Scientist: The target is an MD-2-related lipid-recognition domain-containing protein from Tenebrioninae, or possibly one domain of it.

Its sequence is: MKKLLTFLKLVILVQQSFSAFMKNKYVAEVEAFQTCPDHPKPVNPITNIKFVAHNRTHKTLGYDITYNRALDEKVGGAVTVERWGDGGWISIPFIGFQKNICKYMSRHLKSFWVEYYEHMGVEHPERCPIPKGNYSLRNYIFSATEMNLPFWSGRFKFTTKYEDVDTKEVIFCCVQTVKVTEIY

The starting design is a 71-residue minibinder: SREETADELMDEQKEVSGDPENPMVIMIFNLGYGGKDEDVDAFLASLEGASDEQKELVREAVDILREILDE

The two are predicted to dock like this:
């Protein structure tokens, strides 16, 4: 009881204390995107990776993806983050392993999840499971502000991995380098 | 389970705050659930422009969450 109330009070104080900080806008540019080195083809479903200039300062990301199975309750995942610092890449845990990654993302990072799969052509991206199928991402512009994610100024490396929770078969794995800059 | 406790706390804080996708809160939960002290240090260092007081609030929230989850 006492720890729970203390925790809830601290969360409210954090939200209030960072409200002005969150009014800043951030632009994210994907500098590199690749399949994970430890999971080369054919186990990785991503193909036709392209960066296309959108204007002089921005690139769009495109790729094709094949899910050979639905992202259902048997598919877990994690997202790890590294930030570029003085001594190289520094690991920051972002999304620890979740046994049902679709459920986690659709509940807690819904705005990002729905927007991403909507761009991929999923009919009901707000619902789990995400169906198996062939999907295409085209002309995607990553926006940290629009996704309401805690991206700050800096260079970040995101590693996203989805796997079968029982067999550990890798279903999806990518590494992307993102440069985040403050607009205001 | 530890996972169930974290999910219940996340849902409860959403009801209390009315802010279901606050990015600082999401990070507090991710760091408390699976982060080490080094990970917290790295995240707080990444908050350029945040005051020492703001960083201490985040660290305290992570620490309390860890205590709750370890019970």
């Amino acid at each position: 009881m006492k720890k729970l109330l203390t925790f809830l009070k601290l969360v409210i104080l954090v939200q209030q204390s960072f409200s002005a900080f969150m009014k800043n806008k951030y632009v994210a540019e994907v500098e590199a995107f690749q399949t994970c080195p430890d999971h080369p083809k054919p186990v990785n479903p991503i193909t036709n990776i392209k960066f296309v200039a959108h204007n002089r300062t921005h690139k769009t990301l495109g790729y094709d993806i094949t899910y050979n199975r639905a992202l259902d309750e048997k598919v877990g995942g994690a997202v790890t983050v590294e930030r570029w610092g003085d001594g190289g890449w520094i690991s920051i845990p972002f999304i620890g392993f979740q046994k049902n990654i679709c459920k986690y993302m659709s509940r807690h990072l819904k705005s990002f999840w729905v927007e991403y799969y909507e761009h991929m052509g999923v009919e009901h991206p707000e619902r789990c499971p995400i169906p198996k199928g062939n999907y295409s991402l085209r002309n995607y512009i990553f926006s940290a502000t629009e996704m309401n994610l805690p991206f700050w100024s800096g260079r970040f490396k995101f590693t996203t991995k989805y796997e079968d929770v029982d067999t550990k078969e890798v279903i999806f794995c990518c590494v992307q380098t993102v440069k985040v800059t403050e607009i205001y | 389970s530890r996972e169930e406790t974290a999910d219940e706390l996340m849902d409860e804080q959403k009801e209390v705050s009315g802010d279901p996708e606050n990015p600082m809160v999401i990070m507090i939960f991710n760091l408390g659930y699976g982060g080490k002290d080094e990970d917290v240090d790295a995240f707080l260092a990444s908050l350029e422009g945040a005051s020492d007081e703001q960083k201490e609030l985040v660290r305290e929230a992570v620490d309390i969450l860890r205590e709750i989850l370890d019970e």

Where does it sit?

Colleague: Along the target's largely hydrophobic N-terminal helix, extending to a helix with basic side chains and several nearby loops. The structures and outcomes here are computed rather than measured, so real binding may differ.

Scientist: Binder D7, in helix 1, only grazes target R107 and H108. After D7L, is the binder predicted to attach better?

Colleague: No, it is predicted to attach less well, so the starting design remains the incumbent, the best so far. Leucine rests against target H108, while binder E12 loses target L8. A negative charge probably suits this basic patch better.

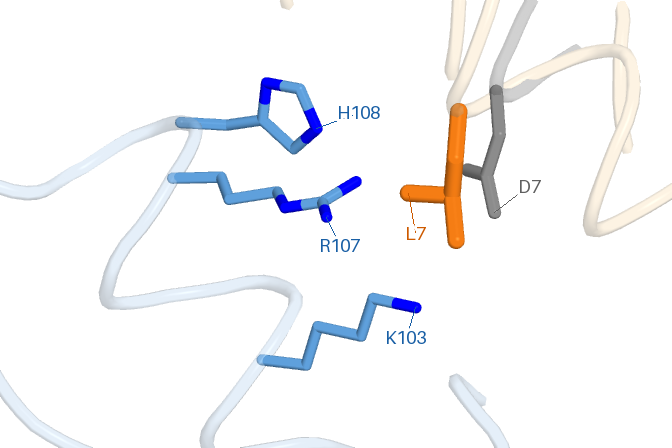
D7L, with the old side chain in gray, the new one in orange, and target K103, R107 and H108 in blue. Each close-up shows one of several predicted models, with close polar atoms joined by dashes; a bond that most other predictions lack is treated as absent in the text.

Scientist: Binder E3, earlier in that helix, has no stable contact with the target. Does E3M impair binding?

Colleague: No, predicted binding is left intact, and the incumbent stays. Methionine reaches target K99, but that contact seems too peripheral to matter.

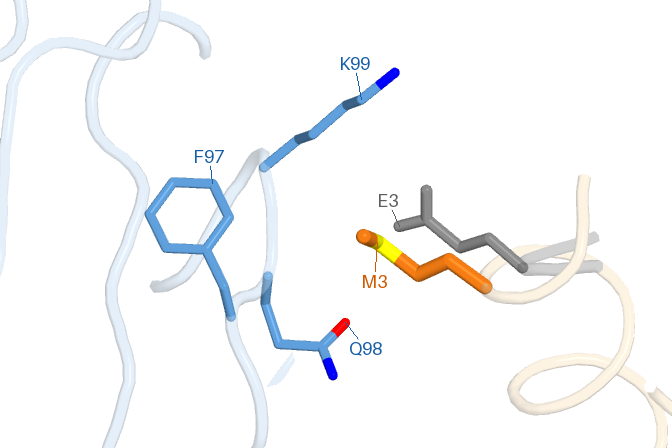
E3M beside target F97, Q98 and K99.

Scientist: Binder E21, in the loop after helix 1, lies against target L109, K110 and S111. It hydrogen-bonds to the backbone of the last two and the S111 side chain, while its own backbone bonds to target N148. Is E21M an upgrade?

Colleague: No, a predicted downgrade. Methionine makes no lasting contact, probably because it cannot replace a carboxylate that accepts several hydrogen bonds.

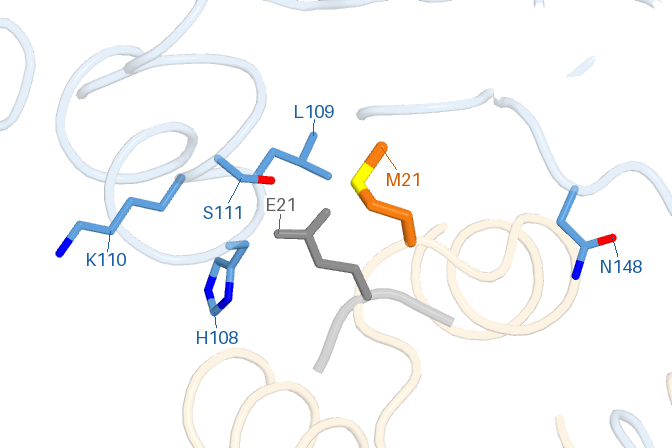
E21M with target L109, K110, S111 and N148.

Scientist: Binder M10 in helix 1 touches target H108. In helix 4, Q54 hydrogen-bonds to target S17 and touches F18, and I68 meets target K3 and F7. The terminal E71 forms a salt bridge with target K3. If M10G/Q54R/I68V/E71R were the only difference from the incumbent, would binding remain the same?

Colleague: No, it is expected to fall sharply, and this candidate cannot be placed reliably on the target. Glycine may destabilize helix 1 and binder R71 may repel target K3, but no substitution can be singled out.

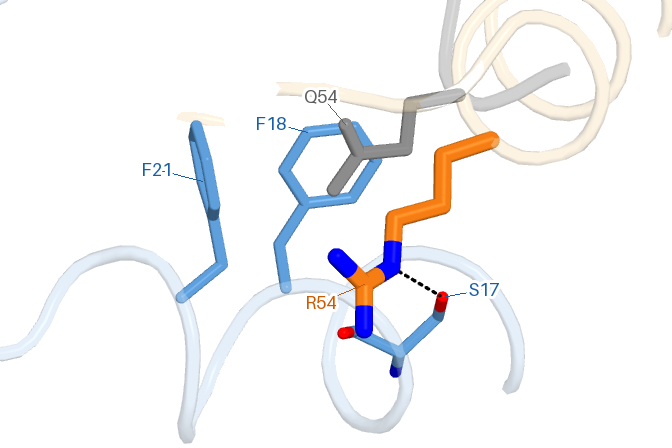
Q54R with target S17, F18 and F21.

Scientist: Binder I64, in helix 4, lies against target K3, T6 and F7. Does I64S make the binder attach better?

Colleague: No, modelled attachment is about as before, so it is not kept. Serine still touches target F7, although binder E67 loses its salt bridge to target K3. A large hydrophobic side chain seems dispensable here.

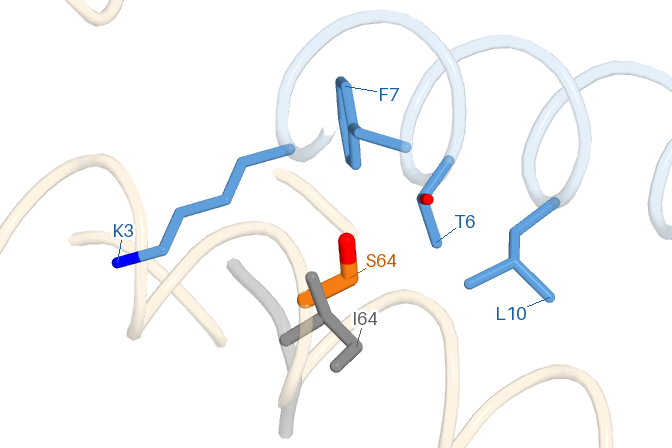
I64S with target K3, T6, F7 and L10.

Scientist: Back to binder E21 and its hydrogen bonds to target K110, S111 and N148. Does E21I impair binding?

Colleague: Yes, predicted binding is impaired. Isoleucine merely brushes target H108, and those bonds disappear. As with methionine, a nonpolar side chain appears to be a poor partner for exposed backbone and a serine hydroxyl.

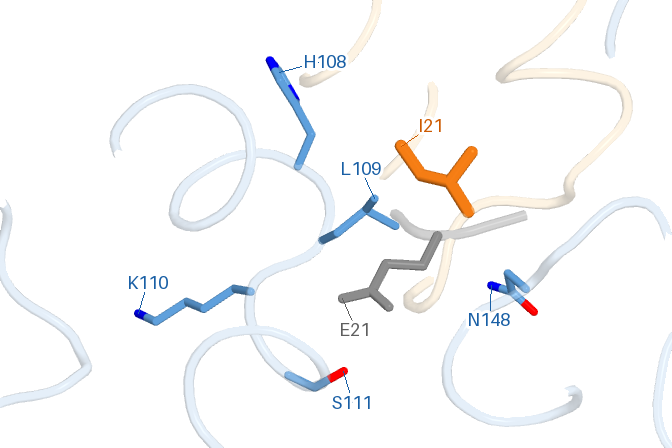
E21I near target H108, K110, S111 and N148.

Scientist: Binder P23, at the start of helix 2, sits against target N148, L149 and P150. Is P23I an upgrade?

Colleague: Yes, a predicted upgrade, and it becomes the incumbent. Isoleucine keeps those neighbours and adds target F94, plausibly filling the hydrophobic space between two loops more fully. Nearby, binder A42 and F43 take over from L31 in touching target P93.

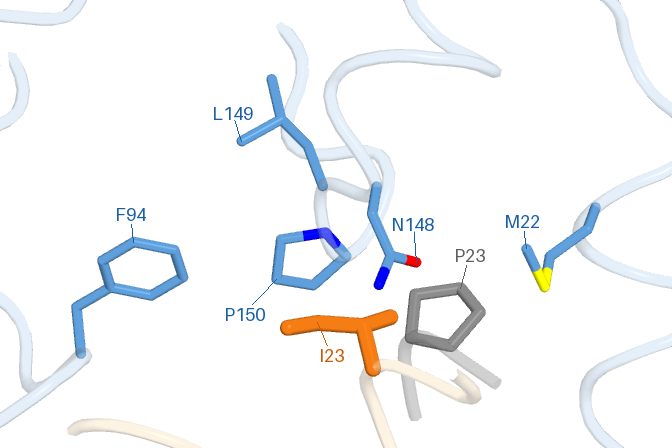
P23I among target F94, N148, L149 and P150.

Scientist: Binder M10 touches target H108. In helix 2, F29 meets target F7 and N30 hydrogen-bonds to target Y104, while loop residue E48 pairs with target R83. With M10F/F29Y/N30M/E48P, would binding stay the same?

Colleague: No, it is predicted to drop steeply. Binder F10 still touches target H108, and M30 lies against target I95 and Y104 without the hydrogen bond. Binder Y29 and P48 have no steady partners. Lost aromatic packing and polar bonds may all contribute.

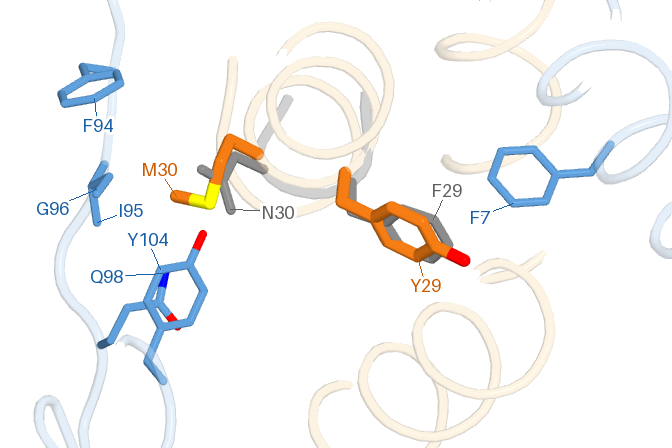
N30M and F29Y with target F7, I95 and Y104.

Scientist: In binder helix 1, L9 grazes target L4 and E12 touches target L8. Loop residue L47 meets target F18, and L65 in helix 4 meets target F7. Does the binder attach better after L9K/E12F/L47A/L65F?

Colleague: No, it is expected to attach less well. Both new phenylalanines touch target F7, binder K9 has no stable contact, and A47 touches target W152. Binder M10 trades target H108 for K103 and Y104, suggesting that helix 1 shifts, though the responsible substitution is unclear.

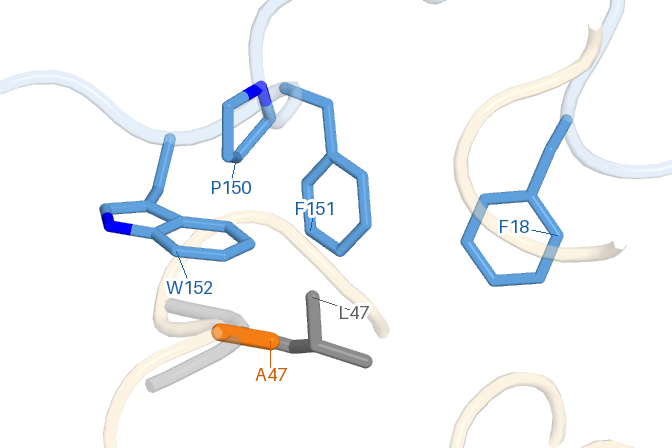
L47A with target F18, P150, F151 and W152.

Scientist: Binder I26, in helix 2, rests on target L109. Does I26Y impair binding?

Colleague: Yes, severely, in the prediction. Tyrosine instead contacts target H108 and hydrogen-bonds to its backbone, while binder helix 3 loses contacts with target I92 and P93. The ring is probably too bulky for the space isoleucine fills.

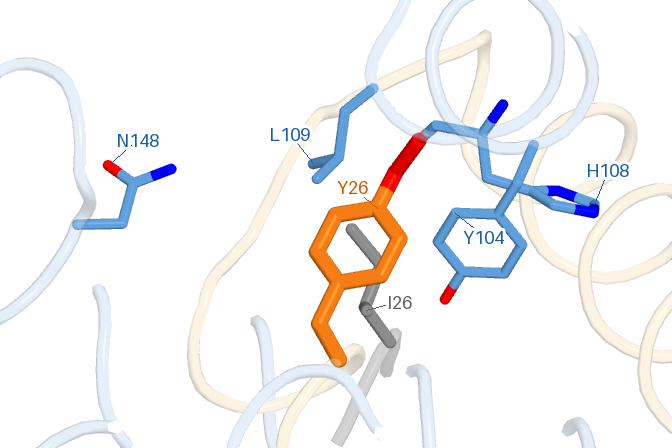
I26Y with target Y104, H108 and L109.

Scientist: In the incumbent, binder D7 now lies against target R107 and forms a salt bridge with it. Is D7T an upgrade?

Colleague: No, a large predicted downgrade. Threonine hardly reaches target R107, and binder N30 loses its bond to target Y104. Together with D7L, this suggests that the negative charge matters.

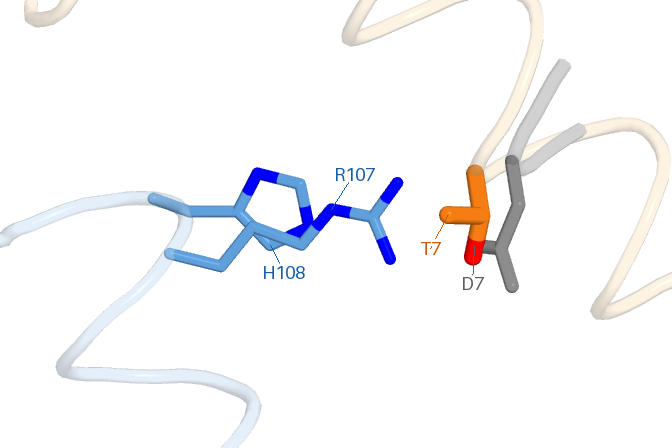
D7T beside target R107 and H108.

Scientist: Binder M10 touches target H108, E21 bonds around target S111, I23 sits between target F94 and P150, and I28 in helix 2 meets target F7 and V14. Would M10W/E21K/I23P/I28V leave binding the same?

Colleague: No, computed binding decreases greatly. Binder W10 keeps target H108, but K21 loses the hydrogen bonds, P23 gives up target F94, and V28 only skims target F7. The losses at binder positions 21 and 23 fit the earlier single substitutions, though this candidate cannot apportion the blame.

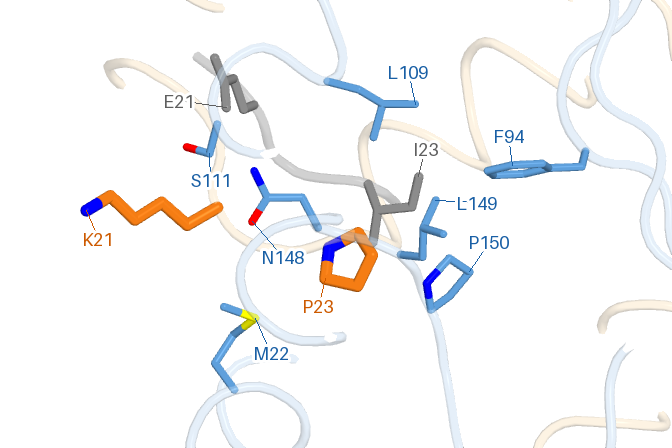
I23P and E21K with target F94, S111, N148 and P150.

Scientist: Besides binder E21's network around target S111, L47 touches target F18, E48 pairs with target R83, and E60 in helix 4 grazes target L10. Does E21D/L47Q/E48D/E60R attach better?

Colleague: No, it is predicted to attach less well. Binder D21 keeps the bonds to target K110 and S111 but loses N148, and Q47 leaves target F18. Binder D48 retains the salt bridge, and R60 rests on target L10. Aspartate's shorter reach or the missing leucine could be responsible.

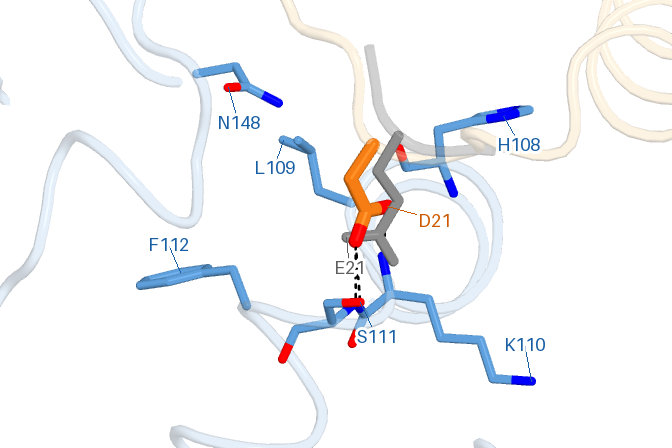
E21D with target L109, K110, S111 and N148.

Scientist: Binder M10 lies against target H108. Does M10W alone impair binding?

Colleague: No, it improves predicted binding and joins P23I in the incumbent. Tryptophan stays on target H108. Binder E3 and D7 gain salt bridges to target K103, while K14 loses its hydrogen bonds to target R107 and H108. The broad ring may seat helix 1 more favorably. A helpful substitution can thus be masked in a losing combination.

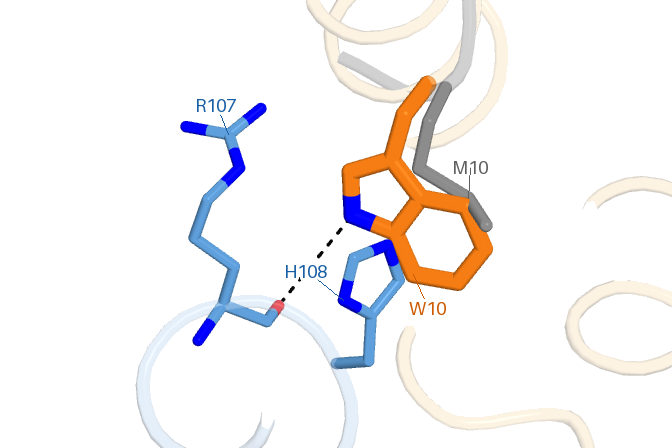
M10W beside target R107 and H108.

Scientist: Binder I64 still touches target K3, T6 and F7. Is I64L an upgrade?

Colleague: No, more of a predicted sidegrade, and it is not carried forward. Leucine keeps those contacts and adds target L10. As serine also changes little, this position seems tolerant.

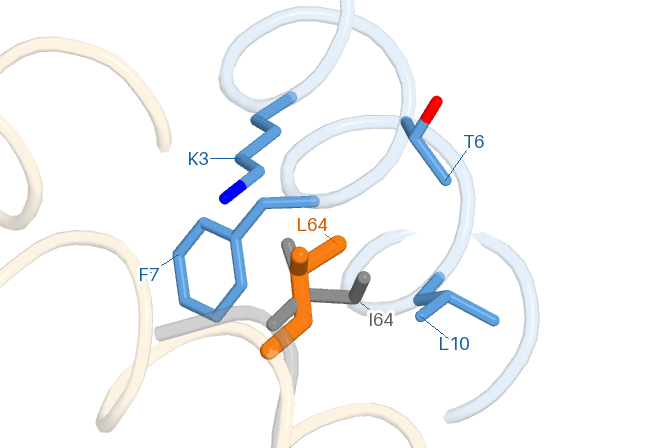
I64L with target K3, T6, F7 and L10.

Scientist: Binder N22, in the loop before helix 2, rests against target Q15. If N22Q were the only difference, would binding remain the same?

Colleague: No, it is expected to decrease. Glutamine only brushes target Q15 and N148, and binder E3 and D7 lose salt bridges to target K103 and R107, respectively. The longer side chain may fit this turn poorly, though the contacts do not explain the distant losses.

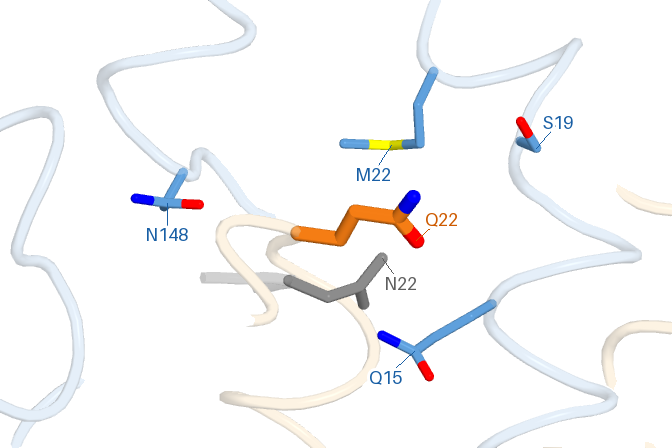
N22Q with target Q15, S19, M22 and N148.

Scientist: Binder W10 touches target H108, E21 bonds to target K110, S111 and N148, I26 meets target H108 and L109, and loop residue A50 meets target F18 and F151. After W10Q/E21W/I26N/A50I, does the binder attach better?

Colleague: No, predicted attachment is far poorer, with no trustworthy placement from which to read contacts. Removing the ring, the carboxylate and the aliphatic side chain together plausibly undoes the fit around target H108 to S111.

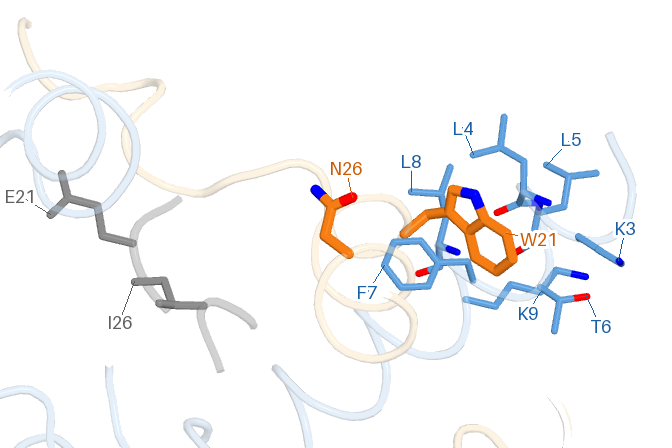
E21W and I26N, with the candidate laid onto the incumbent's pose and target K3 through K9 drawn.

Scientist: In binder helix 1, A6 has no stable contact, while Q13 touches target V11 and hydrogen-bonds to target Q15. Binder I28 meets target F7 and V14, and A61 in helix 4 meets target L10. Does A6R/Q13Y/I28V/A61S impair binding?

Colleague: No, predicted binding improves, making this the incumbent. Binder R6 hydrogen-bonds to target Q98 and lies against Y104, and binder Y13 covers target V11, I12 and Q15. Binder V28 keeps only target F7, S61 makes glancing contacts, and the salt bridges to target K103 disappear. The added reach from helix 1 may outweigh those losses, but no substitution is isolated.

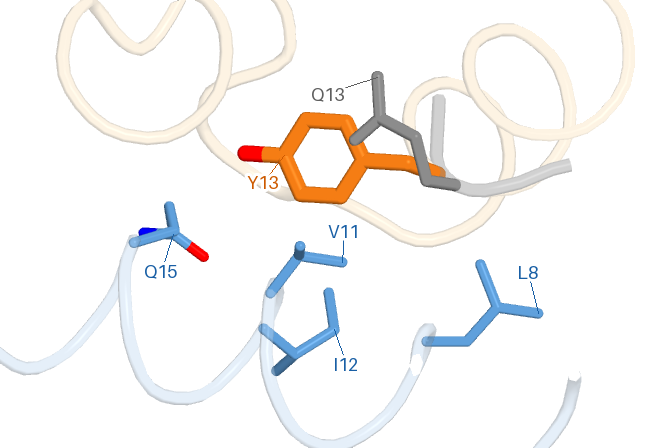
Q13Y with target L8, V11, I12 and Q15.

Scientist: Which design is best overall?

Colleague: That one, carrying A6R/M10W/Q13Y/P23I/I28V/A61S. It is predicted to bind far better than the start, with a confidently modelled interface.

Its sequence is: SREETRDELWDEYKEVSGDPENIMVIMVFNLGYGGKDEDVDAFLASLEGASDEQKELVRESVDILREILDE

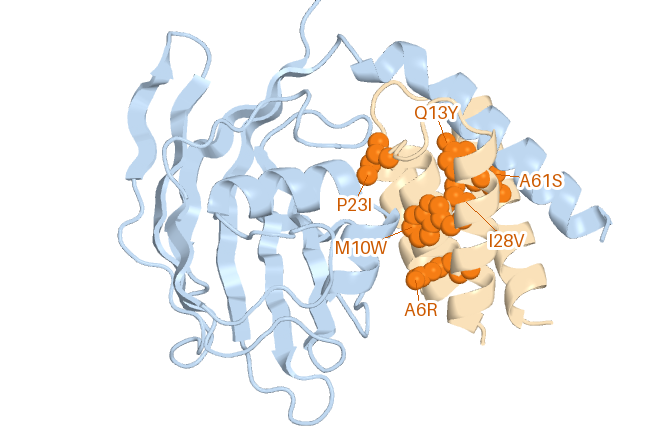
The final complex, with the target in pale blue, the binder in pale orange, and side chains that differ from the start as orange spheres.

Scientist: What does this target want from a binder?

Colleague: Around its basic helix, the predictions favor acidic side chains: binder D7 near target R107, and E21 bonding to target K110 and S111. They favor tryptophan at binder position 10 against target H108, isoleucine at 23 between target F94 and P150, an aliphatic residue at 26 against target L109, and the short asparagine at 22 beside target Q15.

Along the target's N-terminal helix, the favored design presents a mostly hydrophobic face, including binder Y13, V25, F29, V58, L65 and I68. Binder R6 and Y13 have support only as part of a group, and positions 3 and 64 tolerate the substitutions tried. The predictions argue against nonpolar replacements at binder position 21, removing the charge at 7, a bulky ring at 26, or a longer amide at 22.